Substitutions in a minibinder against a PepSY-like beta-lactamase inhibitor

Our target was the PepSY-like beta-lactamase inhibitor from Dyadobacter.

Target sequence: MHYRFFTIVAAALLFSLVSCRQEETRDDAPKAYYDLKGFIENQIVYLNEKKPEVSKTATLGSKRESSKTREVDWKKELELFVQADINKPSYRQSYEVIQNGPLHYEYRVKPGNDLPVAYLKIDSDSVLKQPLRVEALMRASNKVYNSEKRVVLNAVKRNNLMEVNAYDVTGYQKLIFVEKKSFSIHGEIGL

Starting minibinder sequence: QYYPAFFFGLTEEQQKKFLKLAAKYLAKADGGGDDDIDDLAEDIRSFYKEAEDNNFLYNIFFSQ

Every structure and every change in binding here was computed, and none was measured.

The first trial was L57S, in the binder's C-terminal loop, where Leu57 rested against the target's Glu65. Following this substitution, the target was predicted to be bound about as well as by the starting sequence, which remained our working design. Serine only grazed Glu65, and the binder shifted: its Tyr58 met the target's Lys56 and Ala58, while its Phe6 traded the target's Tyr145 for Leu80. Those gains may have offset the losses.

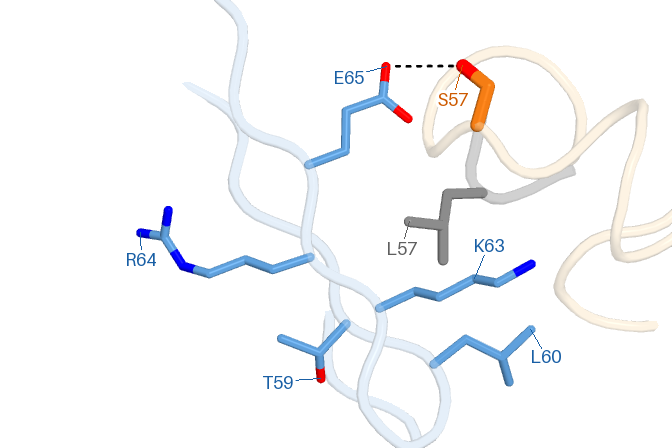
L57S, with the old side chain in gray, the new one in orange, and target residues including Leu60 and Glu65 in blue. The close-ups each come from a single predicted structure, whose polar contacts are dashed; the discussion ignores those that don't recur across predictions.

Next came F6M, in the N-terminal loop. Phe6 lay against the target's Tyr145 and made a backbone hydrogen bond to its Gln173. Predicted binding was essentially unchanged, and the substitution was not kept. Methionine touched the target's Ala140 and Tyr145 but lacked that hydrogen bond, perhaps an even exchange.

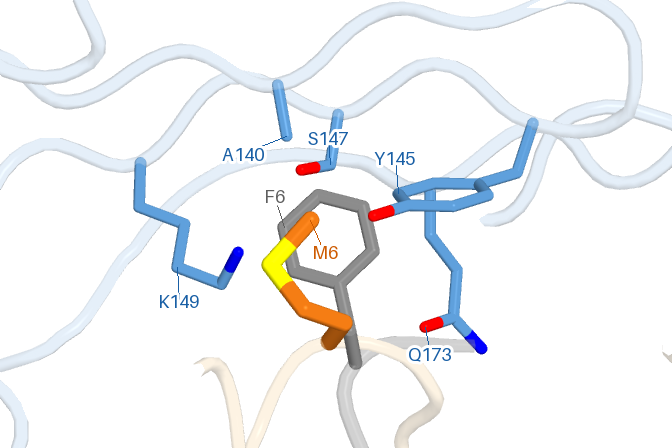
F6M beside the target's Ala140, Tyr145, Lys149 and Gln173.

Y58R replaced a loop tyrosine that had no steady contact with the target. Here the working design was expected to be the better binder, and it stayed. The variant could not be placed reliably on the target, so the contacts offered no explanation.

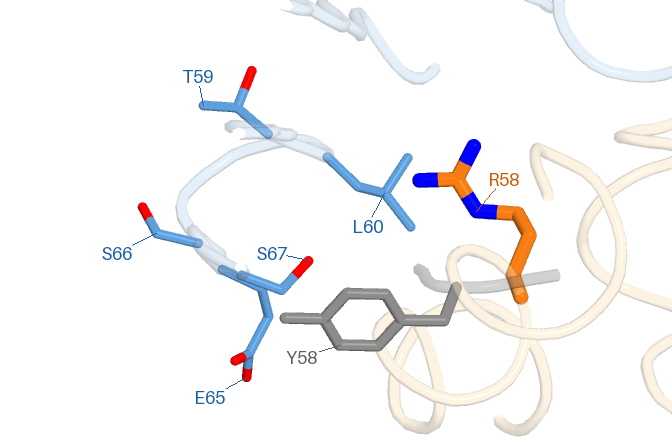
Y58R, laid onto the earlier pose, near the target's Glu65, Ser66 and Ser67.

The fourth trial was F18N/Y25E/L57Y. In the binder's first helix, Phe18 touched the target's Val144, Leu175 and Ile176, and Tyr25 its Ile176 and Phe177; in the loop, Leu57 touched the target's Glu65. The modelled interaction lost strength against the working design, and the set was dropped. No dependable bound arrangement emerged. Putting polar groups against a hydrophobic patch was a plausible cause, although the three effects could not be separated.

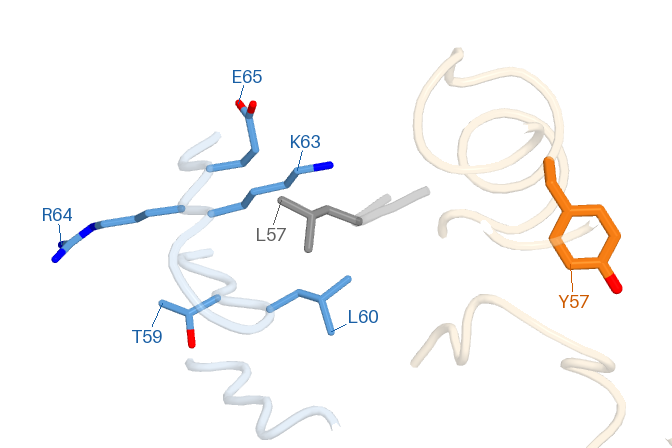
L57Y, laid onto the earlier pose, beside the target's Leu60, Lys63 and Glu65.

Y58Q/F62Y changed two loop residues: Tyr58, without a steady partner, and Phe62, which just brushed the target's Glu77. Modelled in complex with the target, this variant seemed no different as a binder, and it was set aside. Neither new residue held a contact. The pose shifted, bringing the binder's Phe56 onto the target's Thr59 and taking Phe6 off the target's Tyr145. Since glutamine was tolerated at position 58 here, the earlier setback may have owed more to adding arginine than to removing tyrosine.

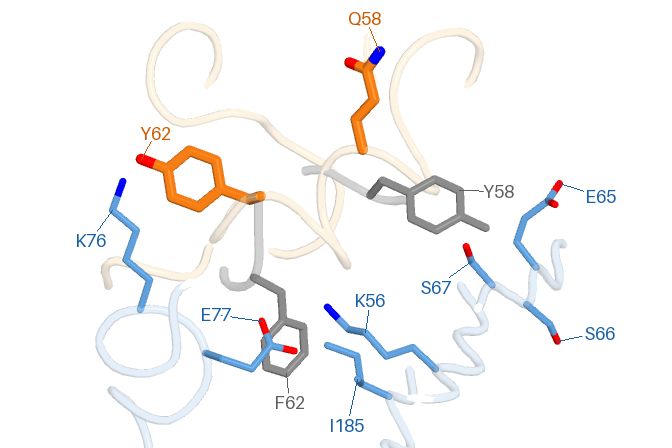
Y58Q/F62Y with target residues including Lys56, Glu65, Lys76 and Glu77.

R45N took us to the second helix, where Arg45 leaned on the target's Phe177. Introduced into the binder, it compromised the predicted affinity, so arginine stayed. The variant's position on the target was uncertain. Possibly asparagine was too short to cover the aromatic ring as a long arginine side chain can.

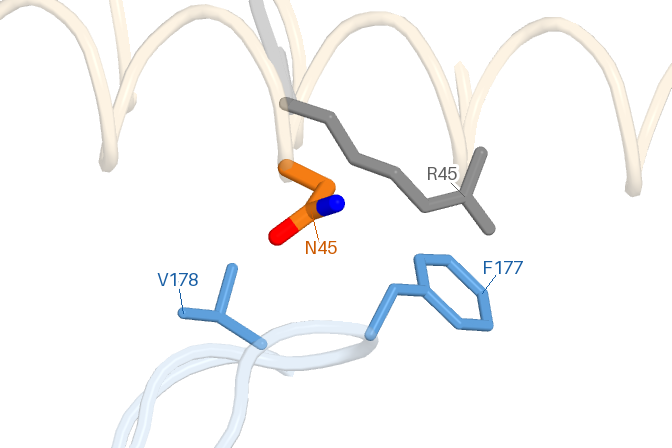
R45N next to the target's Phe177 and Val178.

The seventh trial was F6M/F8I. Phe6 touched the target's Tyr145, Phe8 touched its Leu60 and Phe183, and both made backbone hydrogen bonds to its Gln173. Following this pair, the target was predicted to be bound better, and the variant became the working design.

Met6 still lay against Tyr145 and now formed backbone hydrogen bonds with the target's Tyr145 and Lys149. Ile8 kept its hydrogen bond and nestled among the target's Lys149, Gln173, Phe183 and Ile185. Beta-branched isoleucine favors an extended backbone, which may have suited these target strands. Because F6M alone had been neutral, the gain pointed to Ile8, by itself or in cooperation with Met6.

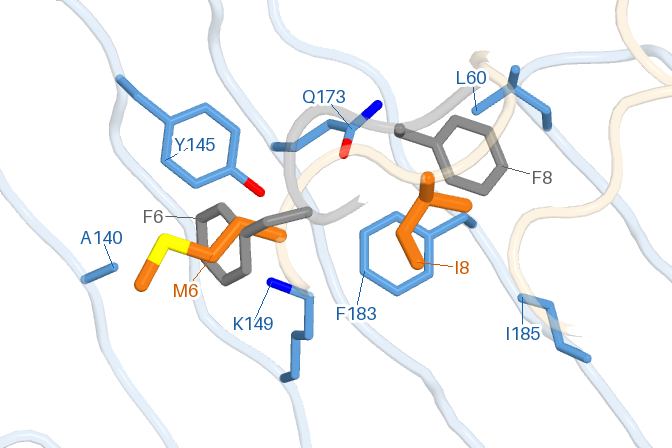
F6M/F8I among the target's Tyr145, Lys149, Gln173, Phe183 and Ile185.

On that background, L57F replaced the leucine that still touched the target's Glu65. Relative to the working design, computed binding held level, and leucine was retained. The ring spread across the target's Ala58, Thr59, Leu60, Lys63 and Glu65, but Met6 lost its packing against the target's Tyr145, as did Ile8 against Gln173. A broader contact in one loop was apparently paid for in the other.

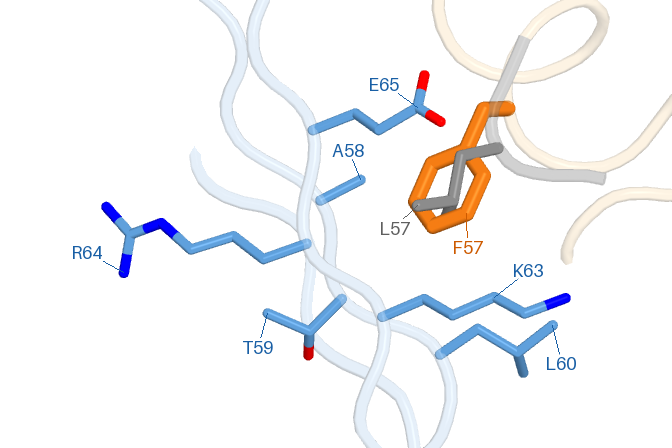
L57F beside the target's Ala58, Thr59, Leu60, Lys63 and Glu65.

L57M exchanged the same leucine, beside the target's Glu65, for a more flexible side chain. The variant was expected to match the working design, and it was not adopted. Methionine reached the target's Ala58 as well as Glu65, which again suggested that extra packing here brought little.

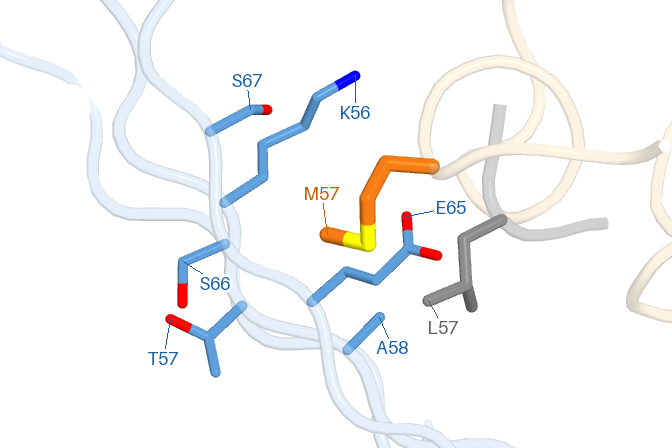
L57M, with the old binder laid onto the new pose, near the target's Lys56, Ala58 and Glu65.

The tenth trial applied L57S to that leucine against the target's Glu65, now with Met6 and Ile8 present. The modelled interaction gained strength over the working design, and Ser57 was carried forward. Serine itself hardly reached Glu65, but its neighbor Phe56 settled against the target's Lys63 and Arg64. A small residue may have let the loop seat differently. Remember that this substitution had been neutral at the start, so its value seemed to depend on the rest of the binder.

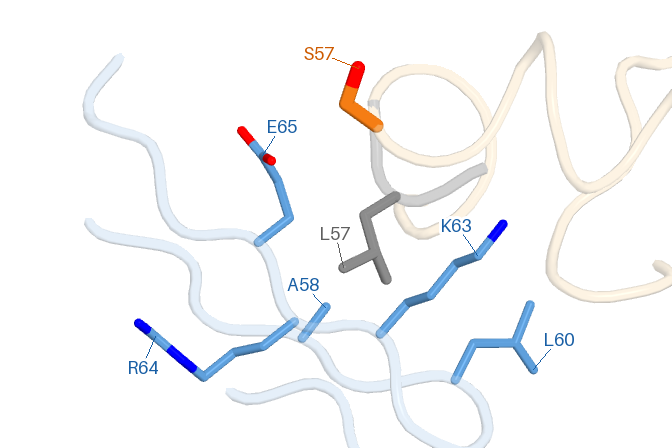
L57S with the target's Ala58, Leu60, Lys63, Arg64 and Glu65.

Then came S46A/F61L/F62R. Ser46, in the second helix, had no steady partner; in the loop, Phe61 touched the target's Ala58 and Ile185, and Phe62 by now touched its Leu80, Val169 and Ile185. Modelled with the target, the variant seemed a weaker binder and was discarded. Leu61 lay against the target's Lys56, Glu65 and Ser66, while Ala46 and Arg62 held no contact. Withdrawing both rings from a hydrophobic surface probably mattered, though no single substitution could be blamed.

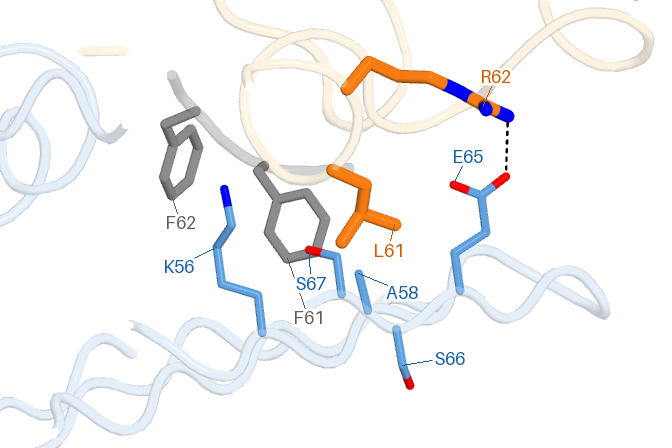
F61L/F62R, with the old binder laid onto the new pose, near the target's Lys56, Ala58, Glu65 and Ser66.

The twelfth trial was A5G/L26F/F61L. Ala5, in the N-terminal loop, skimmed the target's Tyr145 and Lys149; Leu26, in the first helix, touched the target's Lys143; and Phe61 lay on the target's Ala58 and Ile185. Together these substitutions gave a greatly improved predicted affinity, and all three entered the working design.

Phe26 reached the target's Ile176 as well as Lys143, whereas Gly5 and Leu61 only grazed its Lys149 and Lys56, respectively. The pose shifted, and the binder's Tyr3 gained packing against the target's Leu80 and Gln83 and a hydrogen bond to its Lys149. The larger ring may have extended the hydrophobic contact while glycine freed the loop to place Tyr3, but the credit belonged to the set.

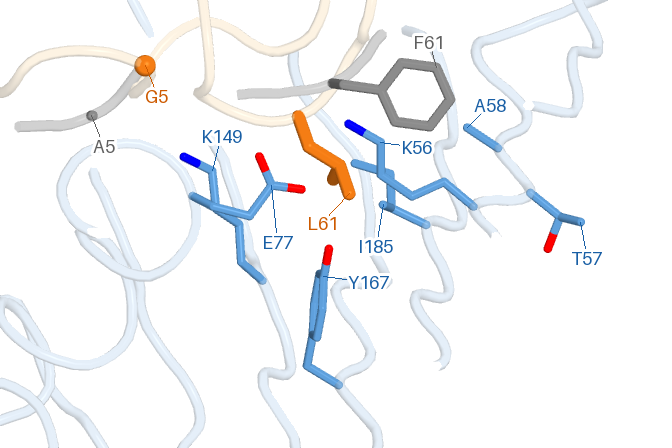
A5G/F61L with target residues including Lys56, Ala58, Lys149 and Ile185.

F26H/E52K altered both helices. Phe26 touched the target's Lys143 and Ile176, while Glu52 formed a salt bridge with the target's Lys181 and met its Lys63 through packing and a backbone hydrogen bond. Following these substitutions, the target was predicted to be bound far worse, and neither was kept. In a shifted pose, His26 retained only Lys143, Lys52 had no steady partner, and Tyr3 lost its hydrogen bond. A positive charge facing two target lysines, together with a more polar ring, probably outweighed gains such as a salt bridge from the binder's Asp30 to Lys143.

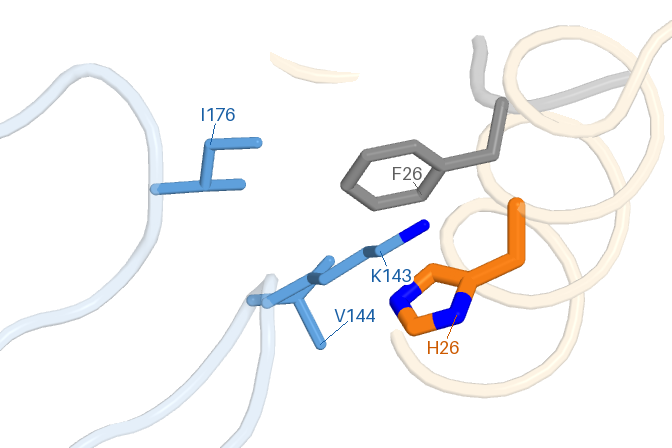
F26H beside the target's Lys143, Val144 and Ile176.

E12Q removed a charge from the first helix, where Glu12 made glancing contact with the target's Lys76. Predicted binding stayed about the same, and the working design stood. Glutamine rested more fully on Lys76, but the target's Lys63 lost its packing with the binder's Glu52 and had the binder's like-charged Lys49 nearby. These small effects may have cancelled.

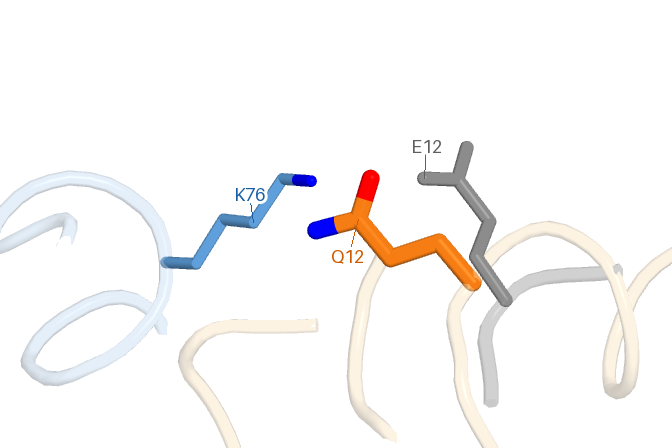
E12Q next to the target's Lys76.

The fifteenth trial was Y2E/I8V/E52L. Tyr2 made a hydrogen bond to the target's Asn142, Ile8 sat among its Lys149, Gln173, Phe183 and Ile185, and Glu52 engaged its Lys63 and Lys181. The working design was expected to be much the better binder, and it remained. Glu2 held no contact, Val8 kept its backbone hydrogen bond but packed only against Phe183, and Leu52 touched the target's Leu60 and kept the backbone bond to Lys63 without the salt bridge. The binder's Tyr3 and Phe7 lost contacts too. Any of these losses could have contributed.

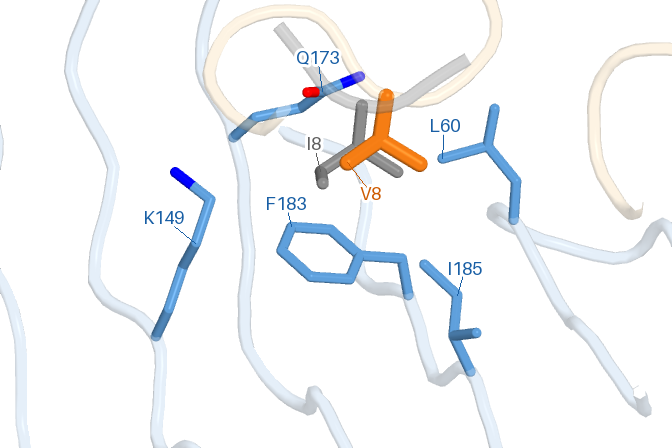
I8V among the target's Lys149, Gln173, Phe183 and Ile185.

I8D/S63N changed that same isoleucine against the target's strands, along with Ser63, a loop residue hydrogen-bonded to the target's Glu77. The computed interaction lost a great deal of strength, and the pair was dropped. There was no trustworthy pose to inspect. Burying a carboxylate beside the target's Phe183 and Ile185 would likely be costly, although Asn63 may also have played a part.

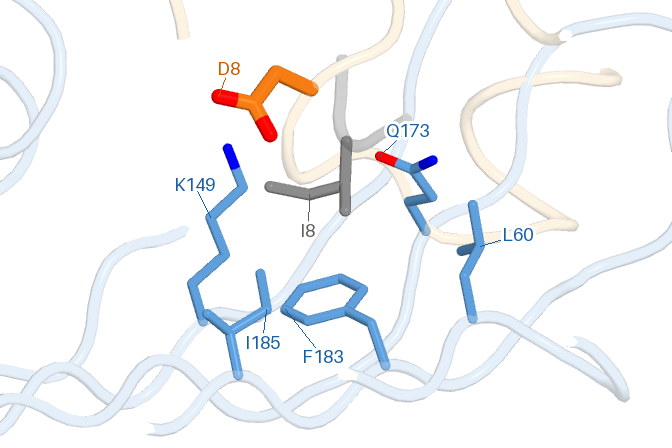
I8D, laid onto the earlier pose, near the target's Lys149, Gln173, Phe183 and Ile185.

A41W/S63R enlarged Ala41, which faced the target's Phe177 from the second helix, and Ser63, the partner of the target's Glu77. In the modelled complex, this variant seemed a far weaker binder, and it was not kept. Trp41 still touched Phe177, while Arg63 lost the hydrogen bond and sat near the target's positively charged Lys76. The binder's Phe26 and Tyr48 gained contacts, but its Tyr3, Phe7 and Phe18 lost some. Charge repulsion, rearrangement around the bulky tryptophan, or both could have been responsible.

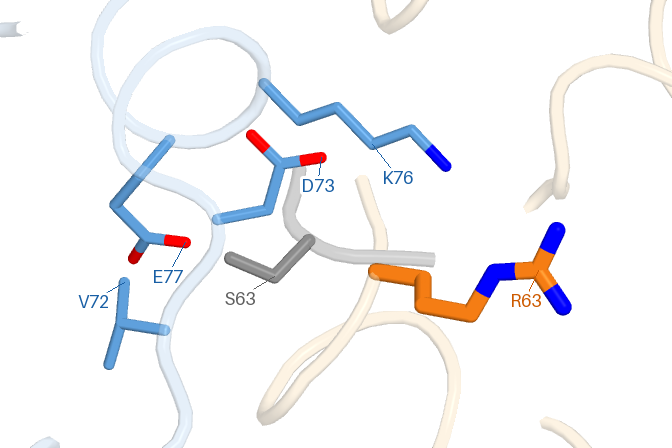
S63R with the target's Val72, Asp73, Lys76 and Glu77.

The best design overall was therefore the one from the twelfth trial. It carried A5G/F6M/F8I/L26F/L57S/F61L, had a confidently modelled interface, and was predicted to bind far better than the start.

Final sequence: QYYPGMFIGLTEEQQKKFLKLAAKYFAKADGGGDDDIDDLAEDIRSFYKEAEDNNFSYNILFSQ

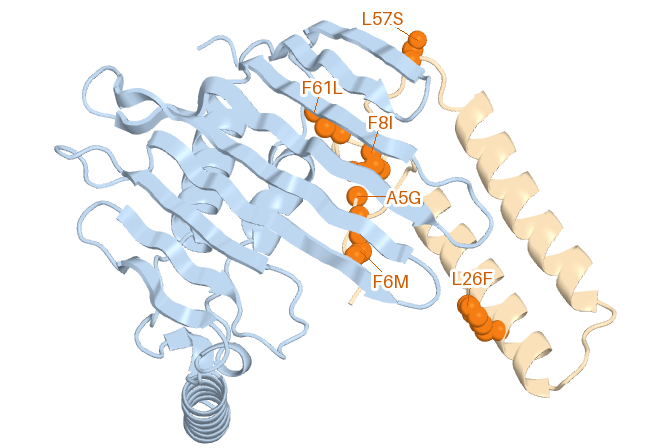
The whole final complex, with the target in pale blue, the binder in pale orange, and side chains that differ from the start as orange spheres.

So what did this target want from a binder? In the N-terminal loop, the predictions favored backbone hydrogen bonds from Met6 and Ile8 to the target's Tyr145, Lys149 and Gln173, with isoleucine's branched hydrophobic side chain against its Phe183 and Ile185. The binder's aromatic Tyr2, Tyr3 and Phe7 supported that stretch. On the helices, they favored large nonpolar surfaces, from Phe18, Tyr25, Phe26, Ile44, Tyr48 and the long side chain of Arg45, around the target's Val144 and Leu175 through Val178.

They also favored an acidic residue at binder position 52, facing the target's Lys63 and Lys181. In the C-terminal loop, they favored a small serine at 57 once Met6 and Ile8 were present, a ring at 62 near the target's Leu80, and serine at 63 for the target's Glu77.

The predictions argued against arginine at binder position 58 and asparagine at 45, each tried alone. Less certainly, because these came in combinations, they argued against shrinking or charging position 8, making the helices' hydrophobic face polar, removing the acid at 52, adding bulk at 41, and placing arginine at 62 or 63.